The binder covered a face of the target, a DUF3630 family protein from Gammaproteobacteria, formed by several β-strands and their adjoining loops. Aromatic and acidic side chains lay side by side on this surface, which the 63-residue minibinder met mainly through helix 1, helix 3 and the loop following helix 3.

Target sequence: MNRIRNLTGNIHTAANGQKTYDVFYASSGLIPVIGRLLQQQFGFSPQSTPAIGLDEIVIEIEKDGIKLSLGWDIWSGAYVLSFCEEGSQWVAHIAQFLDDEFSKSIYQQYVST

Starting binder sequence: SEEEEAKDLFRNLIIKARSGEPIDREELERFAELEGKTPEEVLEEVRELLERRREPYIIRVAQ

Predicted starting complex, target first:
Amino acid sequence: MNRIRNLTGNIHTAANGQKTYDVFYASSGLIPVIGRLLQQQFGFSPQSTPAIGLDEIVIEIEKDGIKLSLGWDIWSGAYVLSFCEEGSQWVAHIAQFLDDEFSKSIYQQYVST
Amino acid sequence: SEEEEAKDLFRNLIIKARSGEPIDREELERFAELEGKTPEEVLEEVRELLERRREPYIIRVAQ
Repeated sequence: MNRIRNLTGNIHTAANGQKTYDVFYASSGLIPVIGRLLQQQFGFSPQSTPAIGLDEIVIEIEKDGIKLSLGWDIWSGAYVLSFCEEGSQWVAHIAQFLDDEFSKSIYQQYVST
Repeated sequence: SEEEEAKDLFRNLIIKARSGEPIDREELERFAELEGKTPEEVLEEVRELLERRREPYIIRVAQ
């Protein structure tokens, strides 16, 4: 039996009304995986070299002028953050896709202990 | 464990700040205790994290 928690995410509405998808129990290793999945499935491409620290990762990604932030920190897990209403609509689509994808057992290695 | 408790507490602090809801004083003080920090240092860490990732926030503490 896999003893890790699941990768079910949550949509959070920020103070400005924009949406973020959070995966609280994700390890930092999930971030490159999410980046690849979103590029392959939706065409979001990285915009810059990832900002990587001991306790956090941030990657800017973009599709057709719509920018999102794909990040991780040791306290809150993985997130996909929007900066505008159109980006928030994408976060909703991304959340549905990732929740379905993360049900596969191959991703359980990325649950944080 | 205390590590898991600390992560859950800080996550709640972050969630409250991100939503503009008041931070629960008891949760703030518990996290500060677990990390050996003052509540003021913890609130500054919340602010700095959200500033770095450019996520909107409002930091205030409930009674």

All structures and binding outcomes were computed, and none was checked by experiment. Each variant was built on and compared with the template, the best design up to that point. Mutations always refer to the binder.

## L49M

Binder L49, in helix 3, only grazed target D73 and W75. For this binder, L49M was predicted to hinder binding. The methionine packed against D73, but a nonpolar chain probably gained little beside a carboxylate.

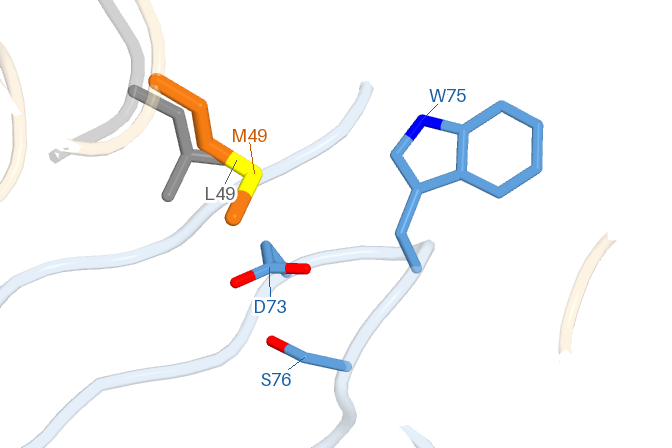
L49M near target D73, W75 and S76, with the old side chain in gray, the new one in orange and target residues in blue. Only one of the repeated predictions is pictured each time, with dashes for its possible hydrogen bonds; only those that persist from model to model count as bonds in the text.

## I15L/S19F

In helix 1, I15 rested on target F24, while S19 brushed target H12, T13 and A15. The bottom line was greatly improved predicted binding, and this variant became the template. The pose shifted, with L15 against target F24 and S76, and F19 against target H12, D22 and F24. Replacing a small serine with an aromatic ring plausibly buried more of this patch, although neither mutation was tested alone.

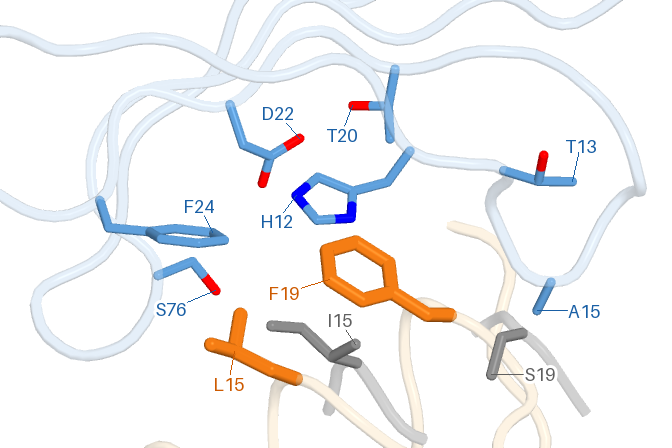
I15L and S19F with target H12, D22, F24 and S76.

## R53M

R53, in helix 3, packed against target D73 and formed a salt bridge with it. Per the model, binding after R53M moved sharply downward. Methionine kept the packing but lost the bridge, and binder E55 now lay close to D73. The arginine had probably been offsetting repulsion between these acids.

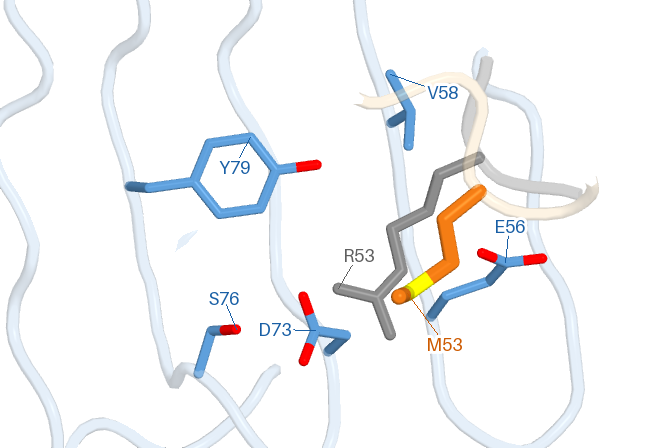
R53M with target E56, V58 and D73.

## P56V

Binder P56, in the loop after helix 3, sat against target A15, N16 and L81. As a result of P56V, much predicted affinity was lost. Valine made only glancing contact with A15 and N16 and no longer reached L81. The proline ring may have both fitted this spot and stiffened the loop.

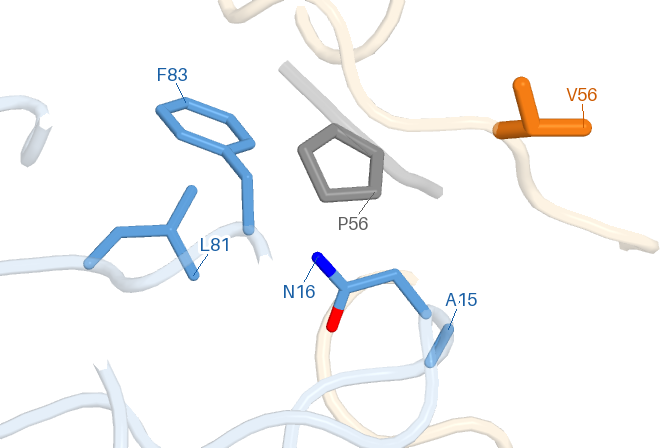
P56V with target A15, N16 and L81.

## R18K/R53L

R18, in helix 1, formed a salt bridge with target D22 and hydrogen bonds to target S76 and, backbone to backbone, A15; R53 paired with target D73. In simulations, the R18K/R53L variant bound far less favorably than the template. No reliable pose emerged. Lysine lacks arginine's broad hydrogen-bonding group and leucine cannot pair with an acid, so either mutation could have been responsible.

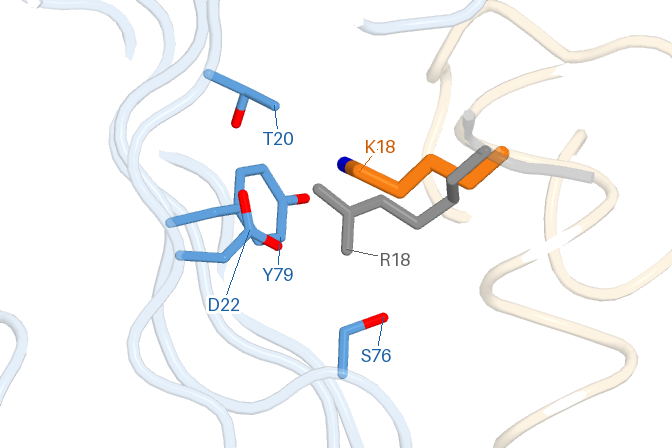
R18K with target D22, S76 and Y79, the variant laid onto the template's pose.

## K7Y/F19S

In helix 1, K7 lay against target W75, and F19 against target H12, D22 and F24. Together, K7Y and F19S were predicted to hinder binding severely. The pose shifted, and although Y7 contacted target Y25 and W75, S19 scarcely reached H12 and A15. Loss of the phenylalanine's packing was a likely cause, but K7Y may have contributed.

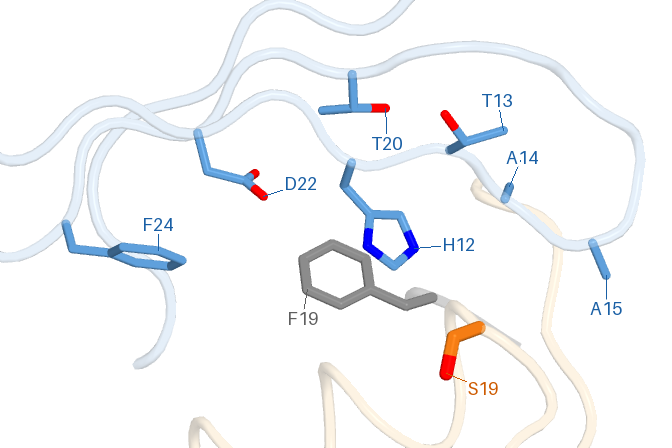
F19S with target H12, A15, D22 and F24.

## P56E

This variant replaced the loop proline that contacted target A15, N16 and L81. The computed bottom line on P56E was much poorer binding. Glutamate retained only the N16 contact. A flexible, charged side chain seemed a poor substitute for a compact ring beside alanine and leucine.

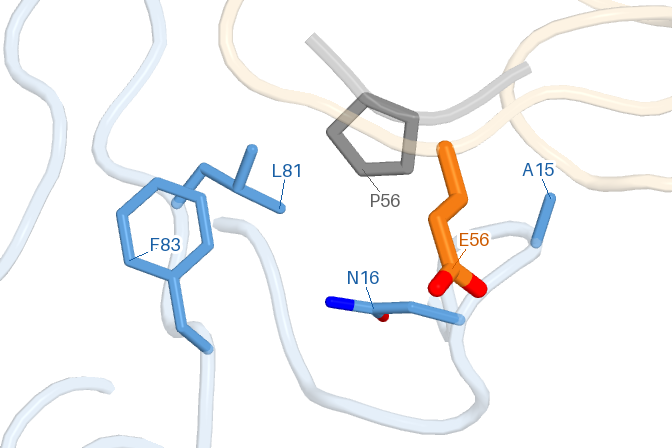
P56E with target A15, N16 and L81.

## E55N

Binder E55, in the same loop, lay against target L81. Per the model, E55N moved binding upward, and the mutation was carried forward. Asparagine hydrogen-bonded to target Y79, and binder R53 gained packing against target E56. The neutral amide probably helped both through this bond and by removing negative charge from beside an acidic surface.

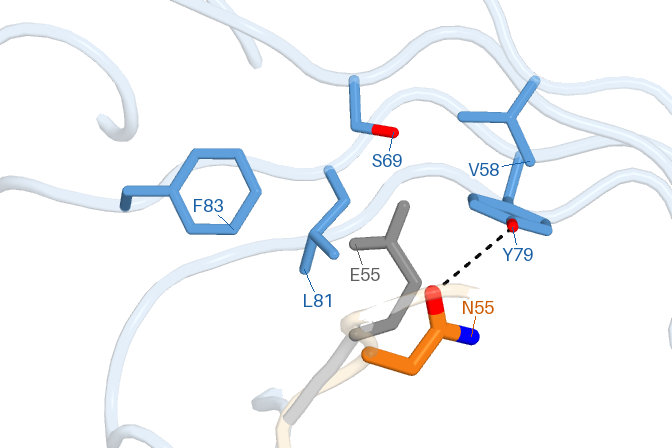
E55N with target V58, Y79 and L81.

## R54Y

Loop residue R54 made only marginal contact with target F83 in this template. With R54Y, a large amount of predicted affinity was lost. Yet the tyrosine hydrogen-bonded to target D73 and S76 and packed against target Y79 and L81, while binder R18 lost its Y79 contact. The ring may have intruded on the site around R18, but the contacts did not clearly explain the loss.

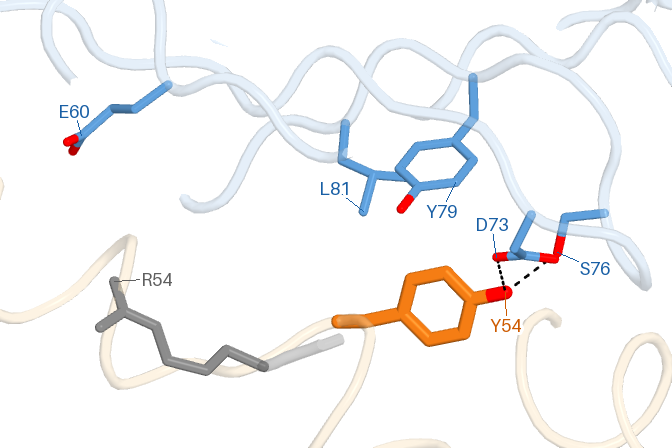
R54Y with target D73, S76, Y79 and L81.

## R11F/F19Y

R11, in helix 1, packed on target W75 and hydrogen-bonded to its backbone; F19 covered target H12, T20, D22 and F24. In simulations, R11F/F19Y bound about as favorably as the template, which was retained. F11 packed against target F24, W75 and S76, and Y19 kept H12 while hydrogen-bonding to D22. Binder L15 and R18 both lost contact with S76, so gains and losses may have cancelled.

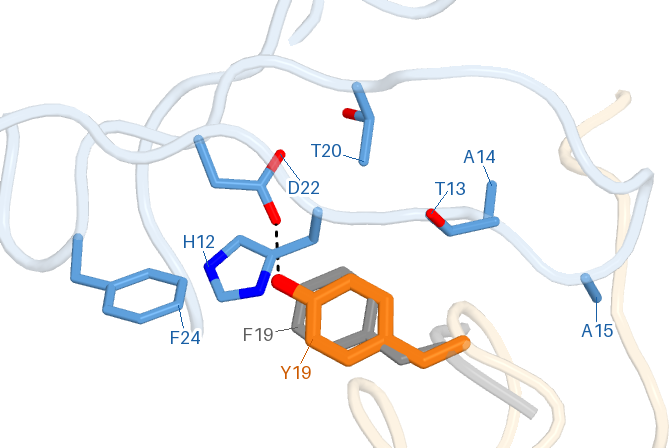
F19Y with target H12, T20, D22 and F24.

## G20P

Binder G20, in the loop after helix 1, skimmed target A15. For this binder, G20P was predicted to be roughly binding-neutral and was not kept. Proline packed against A15, while binder R18 lost contact with target Y79. A little extra packing at this edge apparently brought no net benefit.

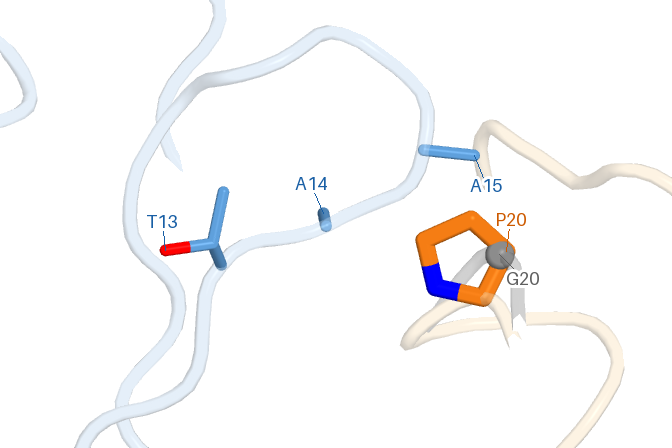
G20P with target T13, A14 and A15.

## D8Q/P56S

D8, in helix 1, had a faint contact with target R5, and binder P56 rested on target A15, N16 and L81. The predicted result of D8Q/P56S was much poorer binding. Q8 found no stable partner, and S56 kept only N16. Given the valine and glutamate results, losing the proline was the likelier cause, though the two effects were not separated.

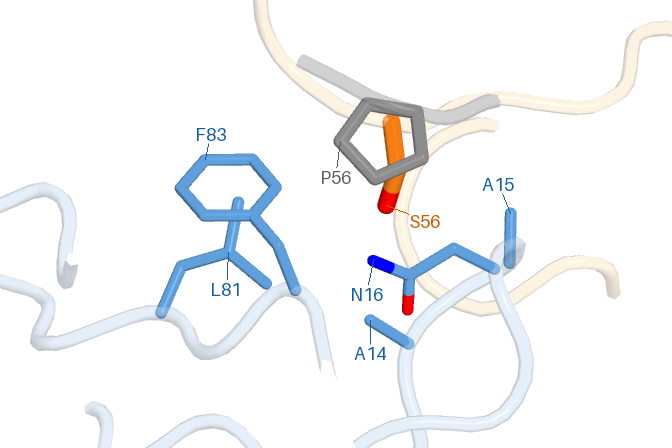
P56S with target A15, N16 and L81.

## K7R

Binder K7 packed against target W75. Per the model, binding after K7R moved neither up nor down, leaving the template unchanged. Arginine made the same contact, suggesting that either long, positively charged side chain could lie along the indole ring.

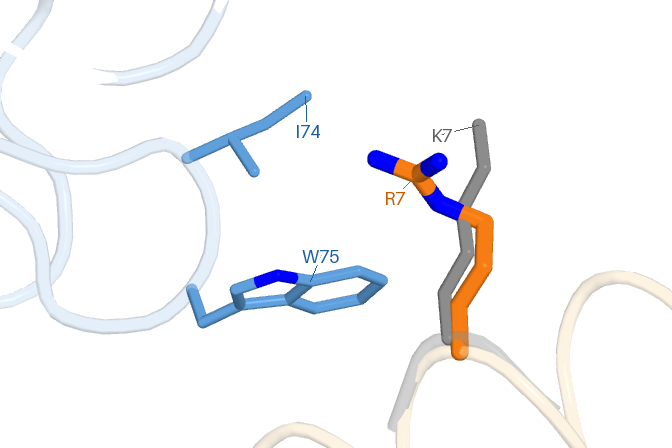
K7R with target I74 and W75.

## R53M with N55 present

In the template containing E55N, R53 packed against target E56, V58 and D73 and still formed the D73 salt bridge. As a result of R53M, predicted affinity was gained, and this variant became the template. Methionine lay against target E56 and V58, and binder N55 added packing on target Y79.

The same mutation had been strongly unfavorable earlier, on a template differing only at position 55. With that glutamate gone, the arginine's charge was probably dispensable, allowing a nonpolar side chain to settle against the valine.

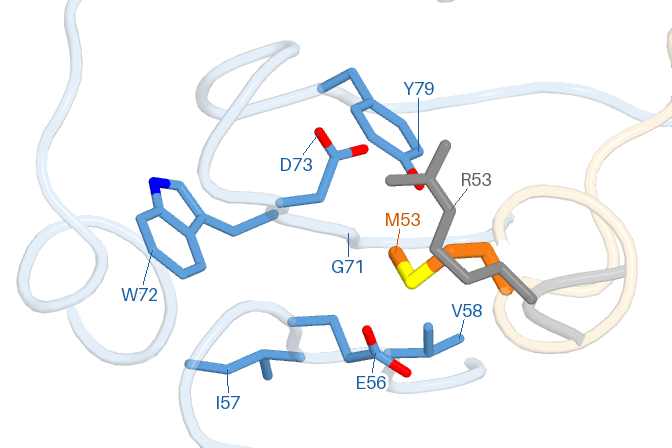
R53M with target E56, V58, D73 and Y79.

## F19P

Binder F19 packed against target H12, D22 and F24. In simulations, the F19P variant bound far less favorably than the template. It could not be placed on the target with confidence. Proline removed the aromatic surface and may also have distorted the end of helix 1.

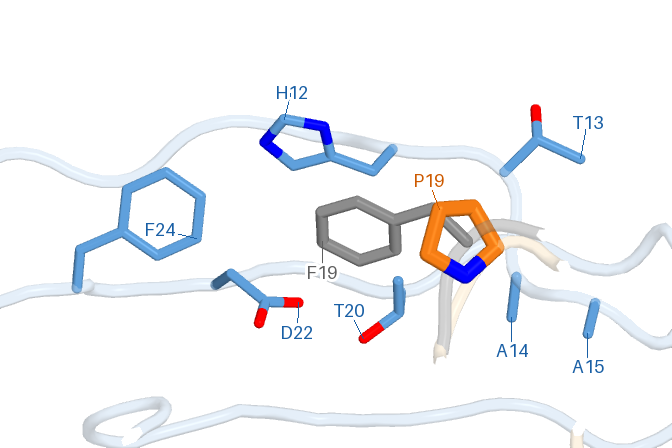
F19P with target H12, D22 and F24, the variant laid onto the template's pose.

## I14D

I14, in helix 1, rested against target W75. For this binder, I14D was predicted to hinder binding greatly. The binding geometry became uncertain. Burying a carboxylate against tryptophan, near target D73, would probably be costly, and aspartate is also a poor helix former.

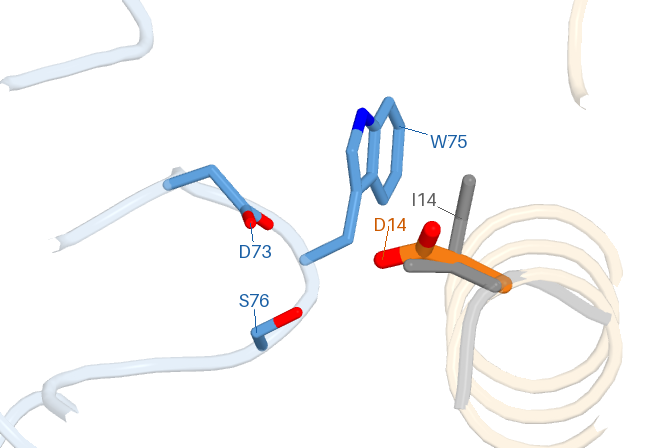
I14D with target D73, W75 and S76, the variant laid onto the template's pose.

## R18Q

Binder R18 held its salt bridge to target D22, its hydrogen bonds to target S76 and the A15 backbone, and its packing on target Y79. The bottom line on R18Q was far poorer predicted binding. No dependable pose was found. The shorter, neutral glutamine presumably could not sustain this network, and the earlier lysine variant, though confounded by R53L, was also consistent with a need for arginine.

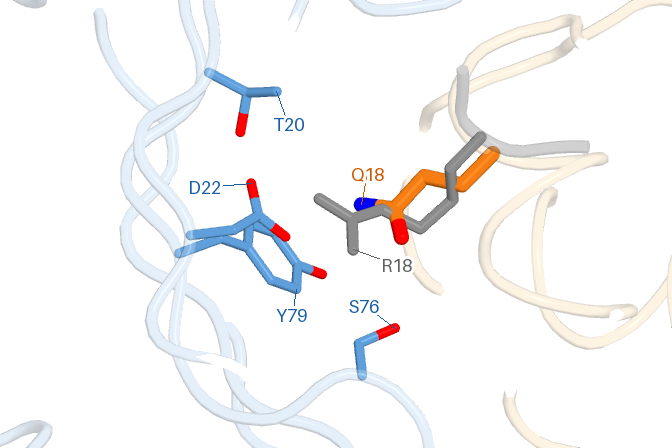
R18Q with target D22, S76 and Y79, the variant laid onto the template's pose.

## R54D

In this template, R54 formed a salt bridge with target E60. Per the model, R54D left binding about where it was, and it was not adopted. Aspartate only brushed target K67 and F83. Tolerance of a charge reversal suggested that the bridge contributed little, and that the earlier tyrosine's penalty had come from its ring more than from lost charge.

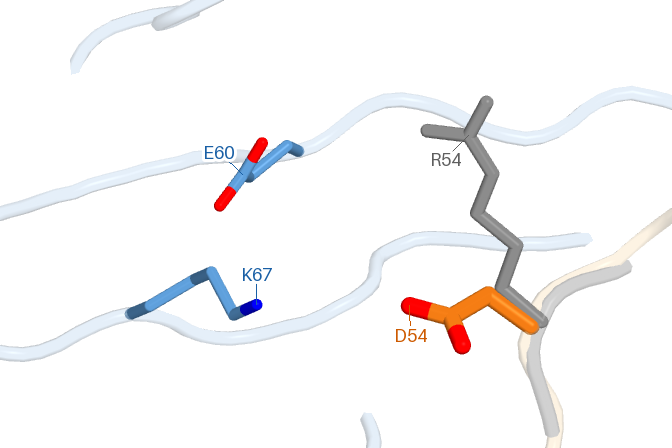
R54D with target E60 and K67.

## What the predictions favored

The best design carried I15L/S19F/R53M/E55N. It had a confidently modelled interface and was predicted to bind far better than the starting design.

Final binder sequence: SEEEEAKDLFRNLILKARFGEPIDREELERFAELEGKTPEEVLEEVRELLERMRNPYIIRVAQ

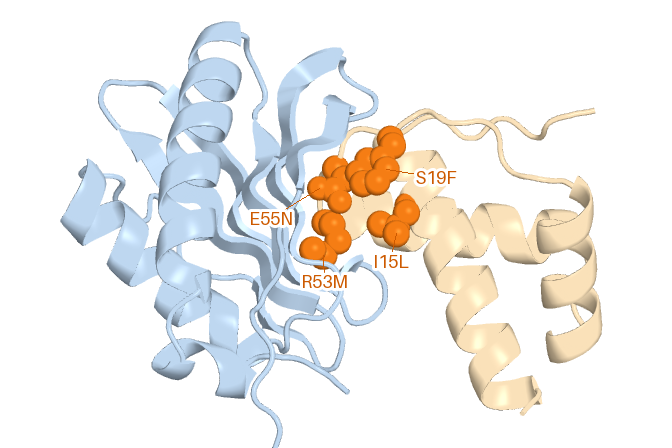
The final complex, with the target in pale blue, the binder in pale orange and side chains that differ from the start as orange spheres.

On helix 1, the predictions favored arginine at position 18, engaging target D22, S76 and Y79, and an aromatic ring at 19 over target H12 and F24, accompanied by leucine at 15. Target W75 was best served by nonpolar packing from position 14, with either lysine or arginine at 7. Further along the binder, they favored proline at 56 against target N16 and L81, a neutral amide at 55 bonding to target Y79 and, once that amide was present, methionine at 53 against target V58.

The predictions argued against an acid at binder position 14, glutamine at 18, proline at 19, methionine at 49, tyrosine at 54 and every tested replacement of P56. They also disfavored removing the positive charge at 53 while binder E55 remained to face target D73.